# Design review: a minibinder for a STAS/SEC14 domain-containing protein

The target was a STAS/SEC14 domain-containing protein from Flammeovirgaceae.

Target sequence: MKEKRTILFAGDTITIVVHEALALMEVIYYGFTTMEEFKKAWEIILDSDLNQIKVEKMLLDQNFMHVKHEAFSWWMDNWYPRASKKFNFFGNKNIAIVAAVNFVADFQTKEDVMKIRSKCPKLKVEIFGNYDSAVRWLKK

Starting binder sequence: SLIKETIKIIEEKLKAGTLTEKEFNKINKKLFVESGKERNKWSKEDVERLKELDEEAEKVIEKQKQ

All structures and outcomes here were computed predictions, not measurements, and real binding may differ.

## Candidate 1: F24E and L50K

The starting binder served as the first template, the design on which replacements were made and against which they were judged. Its F24, on helix 2, lay against target F32, and its L50, on helix 4, against target F64. When F24E and L50K were tried together, predicted binding dropped sharply.

The binder could no longer be placed reliably on the target. Putting charges against two aromatic rings probably removed useful hydrophobic contact, though the share of each replacement was unknown.

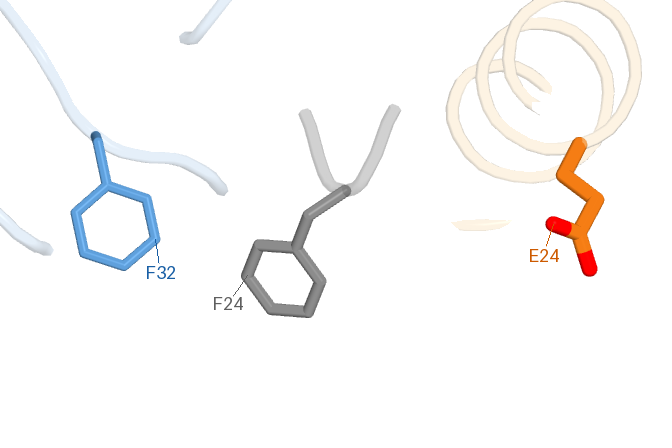
F24E laid onto the template's pose, with the old side chain in gray, the new one in orange and target F32 in blue. Only one of the repeated predictions is pictured each time, with dashes for its possible hydrogen bonds; some don't hold up in repeat predictions, and the text doesn't count them.

## Candidate 2: V33L

V33L lengthened a helix 2 side chain that touched target T15. The replacement was predicted to be neutral for binding, and the template kept valine.

Leucine still touched target T15, while binder R39 lost its hydrogen bond to target Y131. The extra carbon found no new partner, which may be why it brought no benefit.

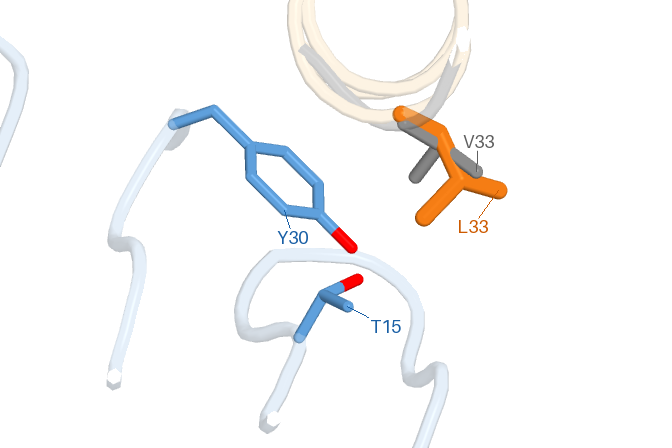
V33L beside target T15 and Y30.

## Candidate 3: F32I

F32I replaced the binder's own F32, a helix 2 ring seated among target I28, Y30 and F64. If this replacement were made, the prediction suggested, binding would probably be compromised.

Isoleucine reached target I28 and F64 but not Y30. Other contacts shifted, with binder L31 meeting target F64 and binder V33 leaving target T15. A shorter, branched side chain probably filled this broad hydrophobic patch less well than the ring, which was retained.

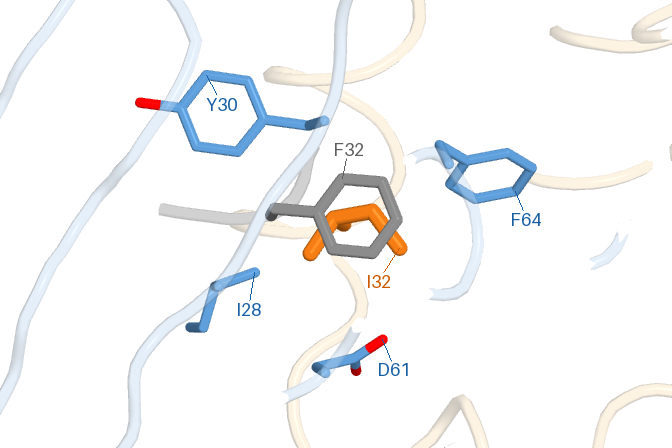
Binder F32I among target I28, Y30, D61 and F64.

## Candidate 4: E21R and R39M

Binder E21, on helix 2, rested on target F32. Binder R39, on helix 3, formed salt bridges with target E26 and D61 and lay against target Y131, to which it also hydrogen-bonded. With E21R and R39M tried together, modelled binding fell steeply.

No dependable binding arrangement emerged, and the pair was discarded. Methionine could not supply the positive charge that suited the two acids, a plausible cause, but the charge reversal at position 21 may also have mattered.

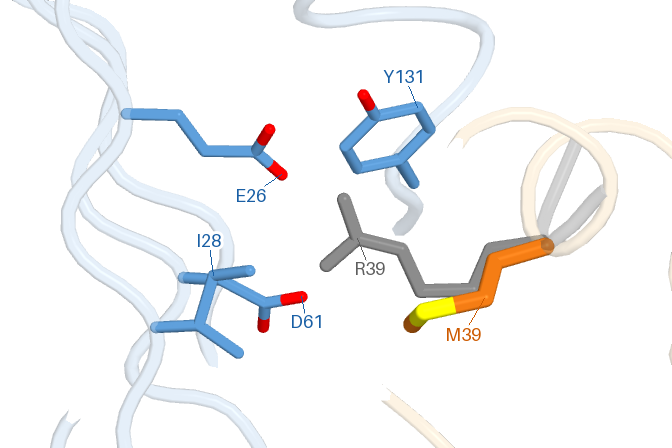
R39M laid onto the template's pose, with target E26, I28, D61 and Y131.

## Candidate 5: N25F and R39I

N25F replaced a helix 2 residue that touched target T13 and hydrogen-bonded to the backbone of target F32, while R39I replaced the partner of target E26, D61 and Y131. The pair was predicted to be strongly unfavorable for binding and was not kept.

The binder's position was too uncertain for new contacts to be read. Neither new side chain could form hydrogen bonds, so polar anchoring was probably lost at both sites.

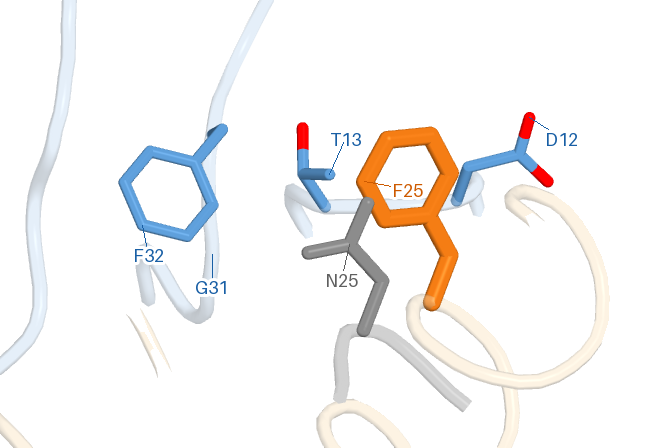
N25F near target D12, T13, G31 and F32.

## Candidate 6: F32M and V33Y

F32M and V33Y changed neighbors on helix 2, the first in contact with target I28, Y30 and F64 and the second with target T15. Were both made, binding would be expected to weaken, so the template stood.

Methionine kept target I28 and F64 but traded Y30 for N63. Tyrosine added a hydrogen bond to target T15, and binder N28 and L31 reached target F64. As with F32I, position 32 had lost target Y30, which suggested that the aromatic contact mattered, although V33Y was never tested alone.

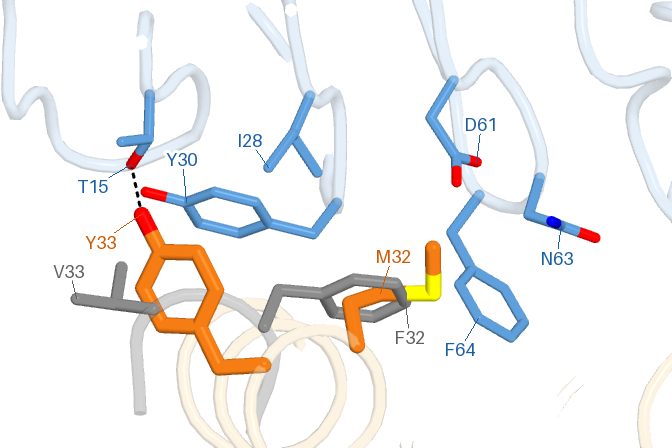
F32M and V33Y with target T15, I28, Y30, D61, N63 and F64.

## Candidate 7: R39L

Binder R39, which engaged target E26, D61 and Y131, was changed on its own. When R39L was tried, predicted binding dropped, and arginine stayed.

Leucine still lay against target Y131 but made neither the salt bridges nor the hydrogen bond, and binder N40 lost touch with that tyrosine. New contacts along helix 2 did not compensate. The likely cost was leaving the target's two acids without their positive partner.

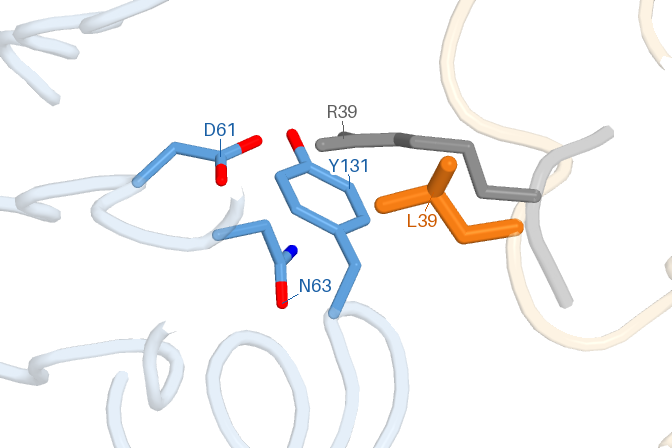
R39L with target D61, N63 and Y131, the old binder laid onto the new pose.

## Candidate 8: E21I and V33L

E21I and V33L changed the binder residues resting on target F32 and T15, respectively. The combination was computed to be unfavorable for binding and was set aside.

Leucine kept target T15, but isoleucine found no stable partner. Binder R39 lost its hydrogen bond to target Y131, and helix 4 contacts shifted around target F64 and H66. Since V33L alone had been neutral, E21I was the likelier cause, perhaps because its branched side chain fitted poorly beside target F32.

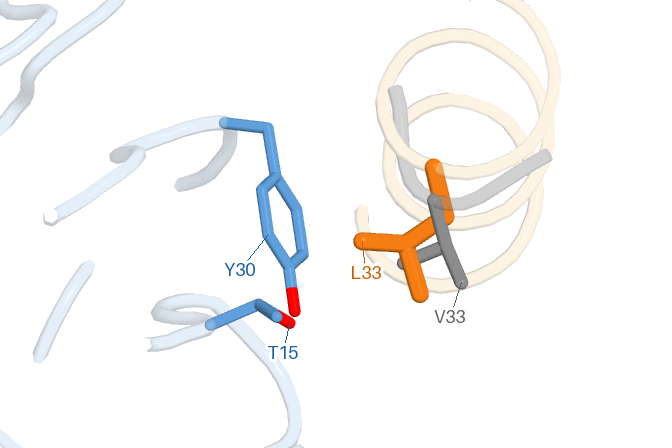
V33L in this candidate, with target T15 and Y30.

## Candidate 9: N40A

N40A trimmed a helix 3 residue that touched target Y131. If it were made, binding would probably be improved, according to the prediction, and this candidate became the template.

Alanine kept the contact with target Y131 and added target D132. A methyl group may have suited the surface beside the ring better than a polar amide. Alanine also favors helices more than asparagine does, which could have steadied helix 3.

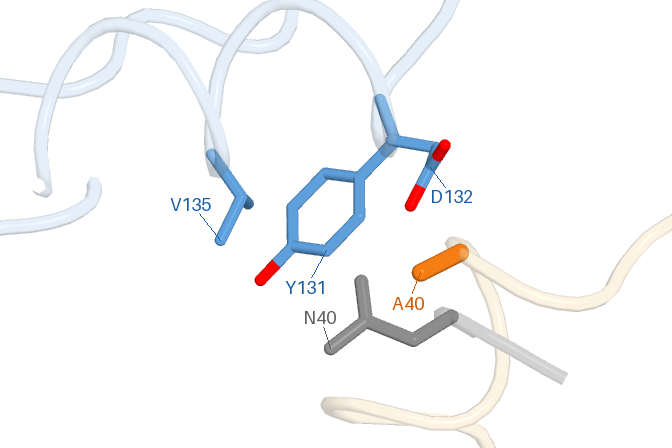
N40A beside target Y131, D132 and V135.

## Candidate 10: R39W

In the template carrying N40A, binder R39 touched target I28 as well as E26, D61 and Y131. When R39W was tried, modelled binding dropped by a wide margin, and the replacement was rejected.

Tryptophan lay against target V98 and Y131 without arginine's polar bonds. Binder F32 also lost target I28, and binder A40 lost target D132. A large ring apparently could not substitute for charge and may have displaced its neighbors.

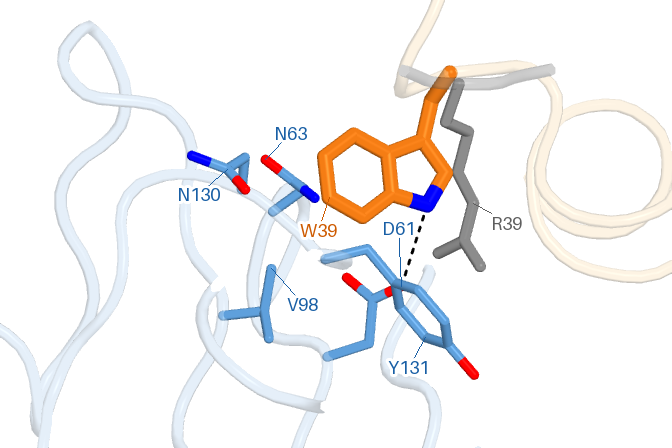
R39W with target D61, N63, V98, N130 and Y131, the old binder laid onto the new pose.

## Candidate 11: K37N

K37N replaced a helix 3 lysine that formed a salt bridge with target E3. It was predicted to be favorable for binding and joined N40A in the template.

Asparagine only grazed target Y131, but binder V33 gained contact with target Y30, and binder E58 hydrogen-bonded to target N102. The salt bridge was apparently dispensable, and removing the lysine may have let the binder settle better. Asparagine's own contact did little to explain the gain.

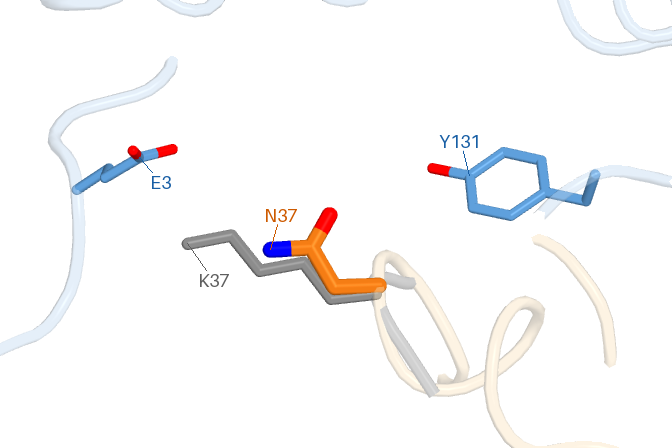
K37N with target E3 and Y131.

## Candidate 12: F24L

F24L exchanged the helix 2 ring that lay against target F32 for a smaller hydrophobic group. If it were made, binding would be expected to stay about the same, so the template kept phenylalanine.

Leucine only brushed target F32. Binder K51 left target V101 and hydrogen-bonded to the backbone of target N63, while the contacts gained with K37N disappeared. Close ring contact at position 24 therefore seemed unnecessary, at least with a nonpolar substitute.

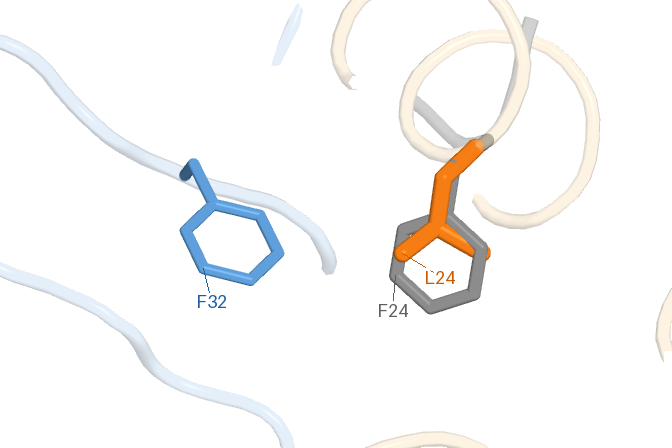
F24L beside target F32.

## Candidate 13: A40L

Binder A40 sat against target Y131 and D132. When A40L was tried, predicted binding held steady, and alanine remained in the template.

Leucine touched target Y131 and V135. Helix 4 gained contacts with target V101 and H66, while binder R39 lost its hydrogen bond to target Y131. With leucine matching alanine, and alanine having outperformed asparagine, nonpolar character or helix preference seemed more important here than small size.

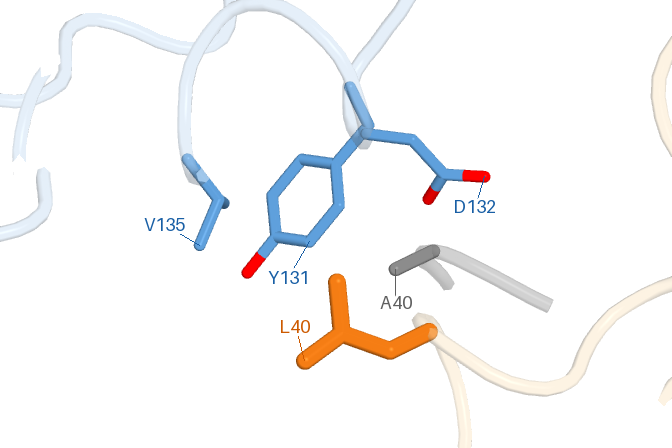
A40L beside target Y131, D132 and V135.

## Candidate 14: N25L and K51T

N25L replaced the residue that touched target T13 and G31 and hydrogen-bonded to the backbone of target F32. K51T shortened a helix 4 side chain lying along target F64 and V101. Together they were predicted to be highly unfavorable for binding, and neither was kept.

Leucine preserved the packing but not the hydrogen bond, and threonine reached only target V101. Binder E58 also lost its bond to target N102. Either the missing backbone bond or the reduced cover of target F64 could have been responsible.

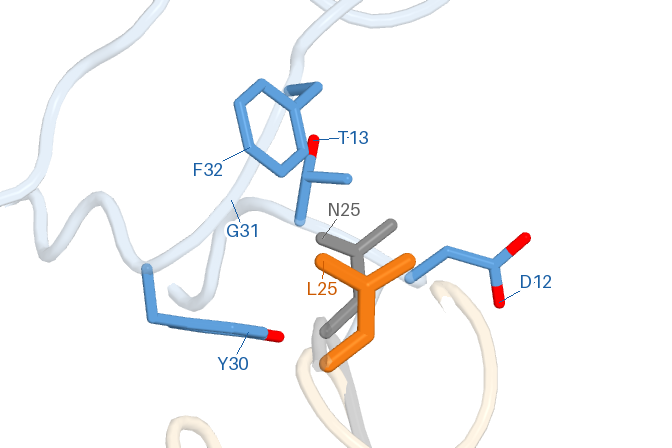
N25L near target D12, T13, Y30, G31 and F32.

## Candidate 15: G36V

G36V added a side chain in the loop between helices 2 and 3, where glycine made only glancing contact with target Y131. If it were made, predicted binding would probably be severely compromised, so glycine stayed.

The prediction gave no trustworthy placement of the binder. Glycine can adopt backbone angles that valine tolerates poorly, so the replacement may have distorted the turn or crowded the interface.

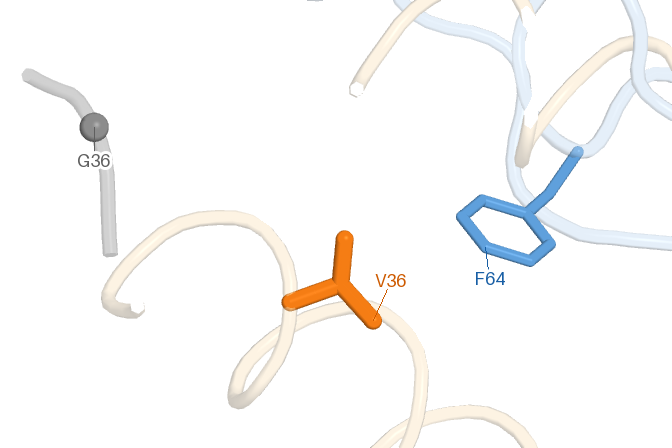
G36V laid onto the template's pose, with target F64.

## Candidate 16: E21Y

Binder E21 rested against target F32. When E21Y was tried, computed binding dropped, and the template was unchanged.

Tyrosine touched target F32 too, but binder I61 lost that ring, and binder E58 lost target H66 and N102. The bulkier residue may have disturbed helix 4 where both helices met the same target side chain.

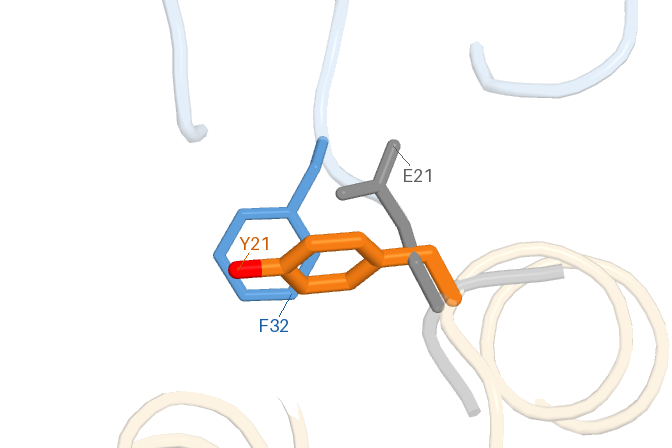
E21Y beside target F32.

## Candidate 17: R39L and K65L

R39L replaced the arginine contacting target E26, I28, D61 and Y131, and K65L replaced a helix 4 lysine near the like charge of target K68. The pair was predicted to be very unfavorable for binding and was dropped.

Binder L39 kept only target Y131, L65 had no lasting contact, and V33 lost target T15 and Y30. Any relief of repulsion was probably outweighed by the lost salt bridges. R39L alone had cost less, but on an earlier template, so the effect of K65L remained unclear.

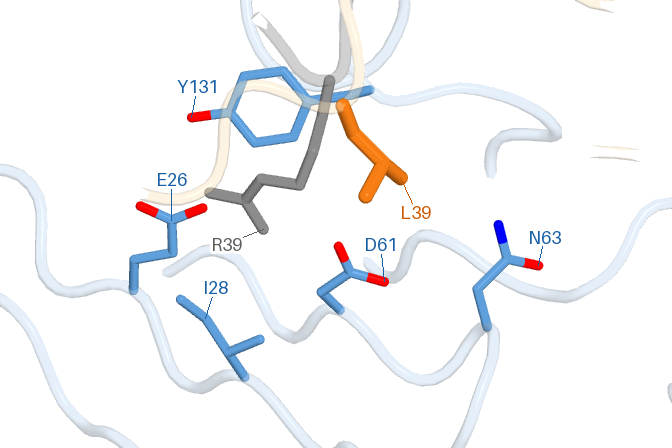
R39L with target E26, I28, D61, N63 and Y131.

## Candidate 18: R39F and K51F

R39F and K51F put rings in place of the arginine paired with target E26 and D61 and the lysine touching target F64 and V101. Were both made, binding would be expected to suffer greatly, and neither was carried forward.

Binder F39 touched only target Y131, while binder F51 met target N63, F64 and A100. Binder F32 and E58 lost target I28 and N102, respectively. Missing charge at position 39 again offered a likely explanation, though K51F could not be judged separately.

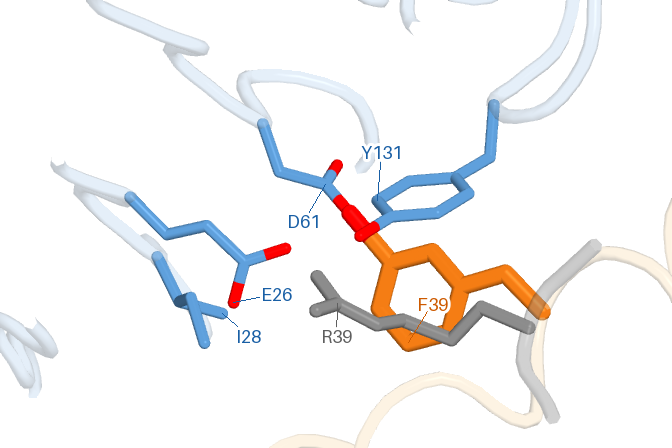
R39F with target E26, I28, D61 and Y131.

## Candidate 19: N37F and E45K

Binder N37, on helix 3, only skimmed target Y131, and binder E45, on helix 4, had no consistent target contact. When N37F and E45K were tried together, predicted binding rose, and both entered the template.

Phenylalanine settled against target H19, L22, L24 and Y131, while K45 also lacked a steady partner. Covering this largely hydrophobic patch was the likelier source of the gain, but neither replacement was tested alone, and a charge effect from E45K remained possible.

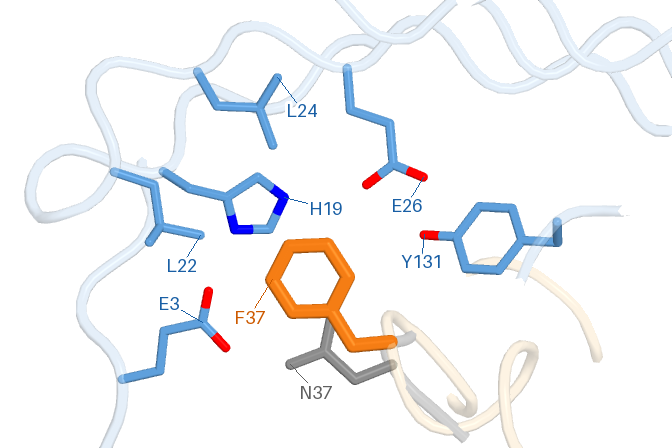
N37F with target E3, H19, L22, L24, E26 and Y131.

## The final design: K37F, N40A and E45K

Candidate 19 was the best design overall, with a confidently modelled interface and far better predicted binding than the start. It carried N40A, E45K and K37F, the last reached by way of asparagine.

Final binder sequence: SLIKETIKIIEEKLKAGTLTEKEFNKINKKLFVESGFERAKWSKKDVERLKELDEEAEKVIEKQKQ

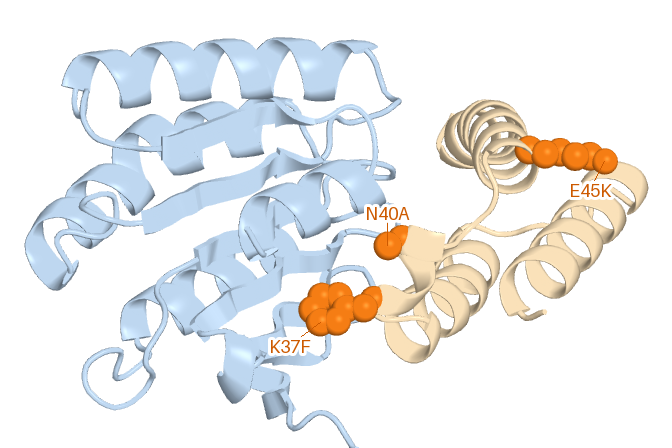
The final complex, with the target in pale blue, the binder in pale orange and side chains that differ from the start as orange spheres.

## What the target wanted from a binder

On helix 3, the predictions favored arginine at binder position 39, facing target E26, D61 and Y131; every candidate without it fared worse. Beside it they favored alanine or leucine at 40 and, in the company of K45, phenylalanine at 37 over target H19, L22, L24 and Y131. The preceding loop did much better with glycine at 36 than with valine.

On helix 2, they favored phenylalanine at 32 among target I28, Y30 and F64. Binder N25, N28 and K29 supplied hydrogen bonds to the target backbone, although N25 was changed only in pairs and the others never. Glutamate remained preferable at 21, while 24 and 33 each tolerated leucine. On helix 4, binder L50, K51 and D54 covered target F64, binder D54 and E58 met target H66, and binder I61 touched target F32, but none was tested alone.

The predictions argued against trading polar anchors for hydrophobic bulk, removing the ring at binder position 32, or charging positions 24 and 50 together. They favored covering the target's nonpolar surface while keeping its acidic pair and backbone groups partnered.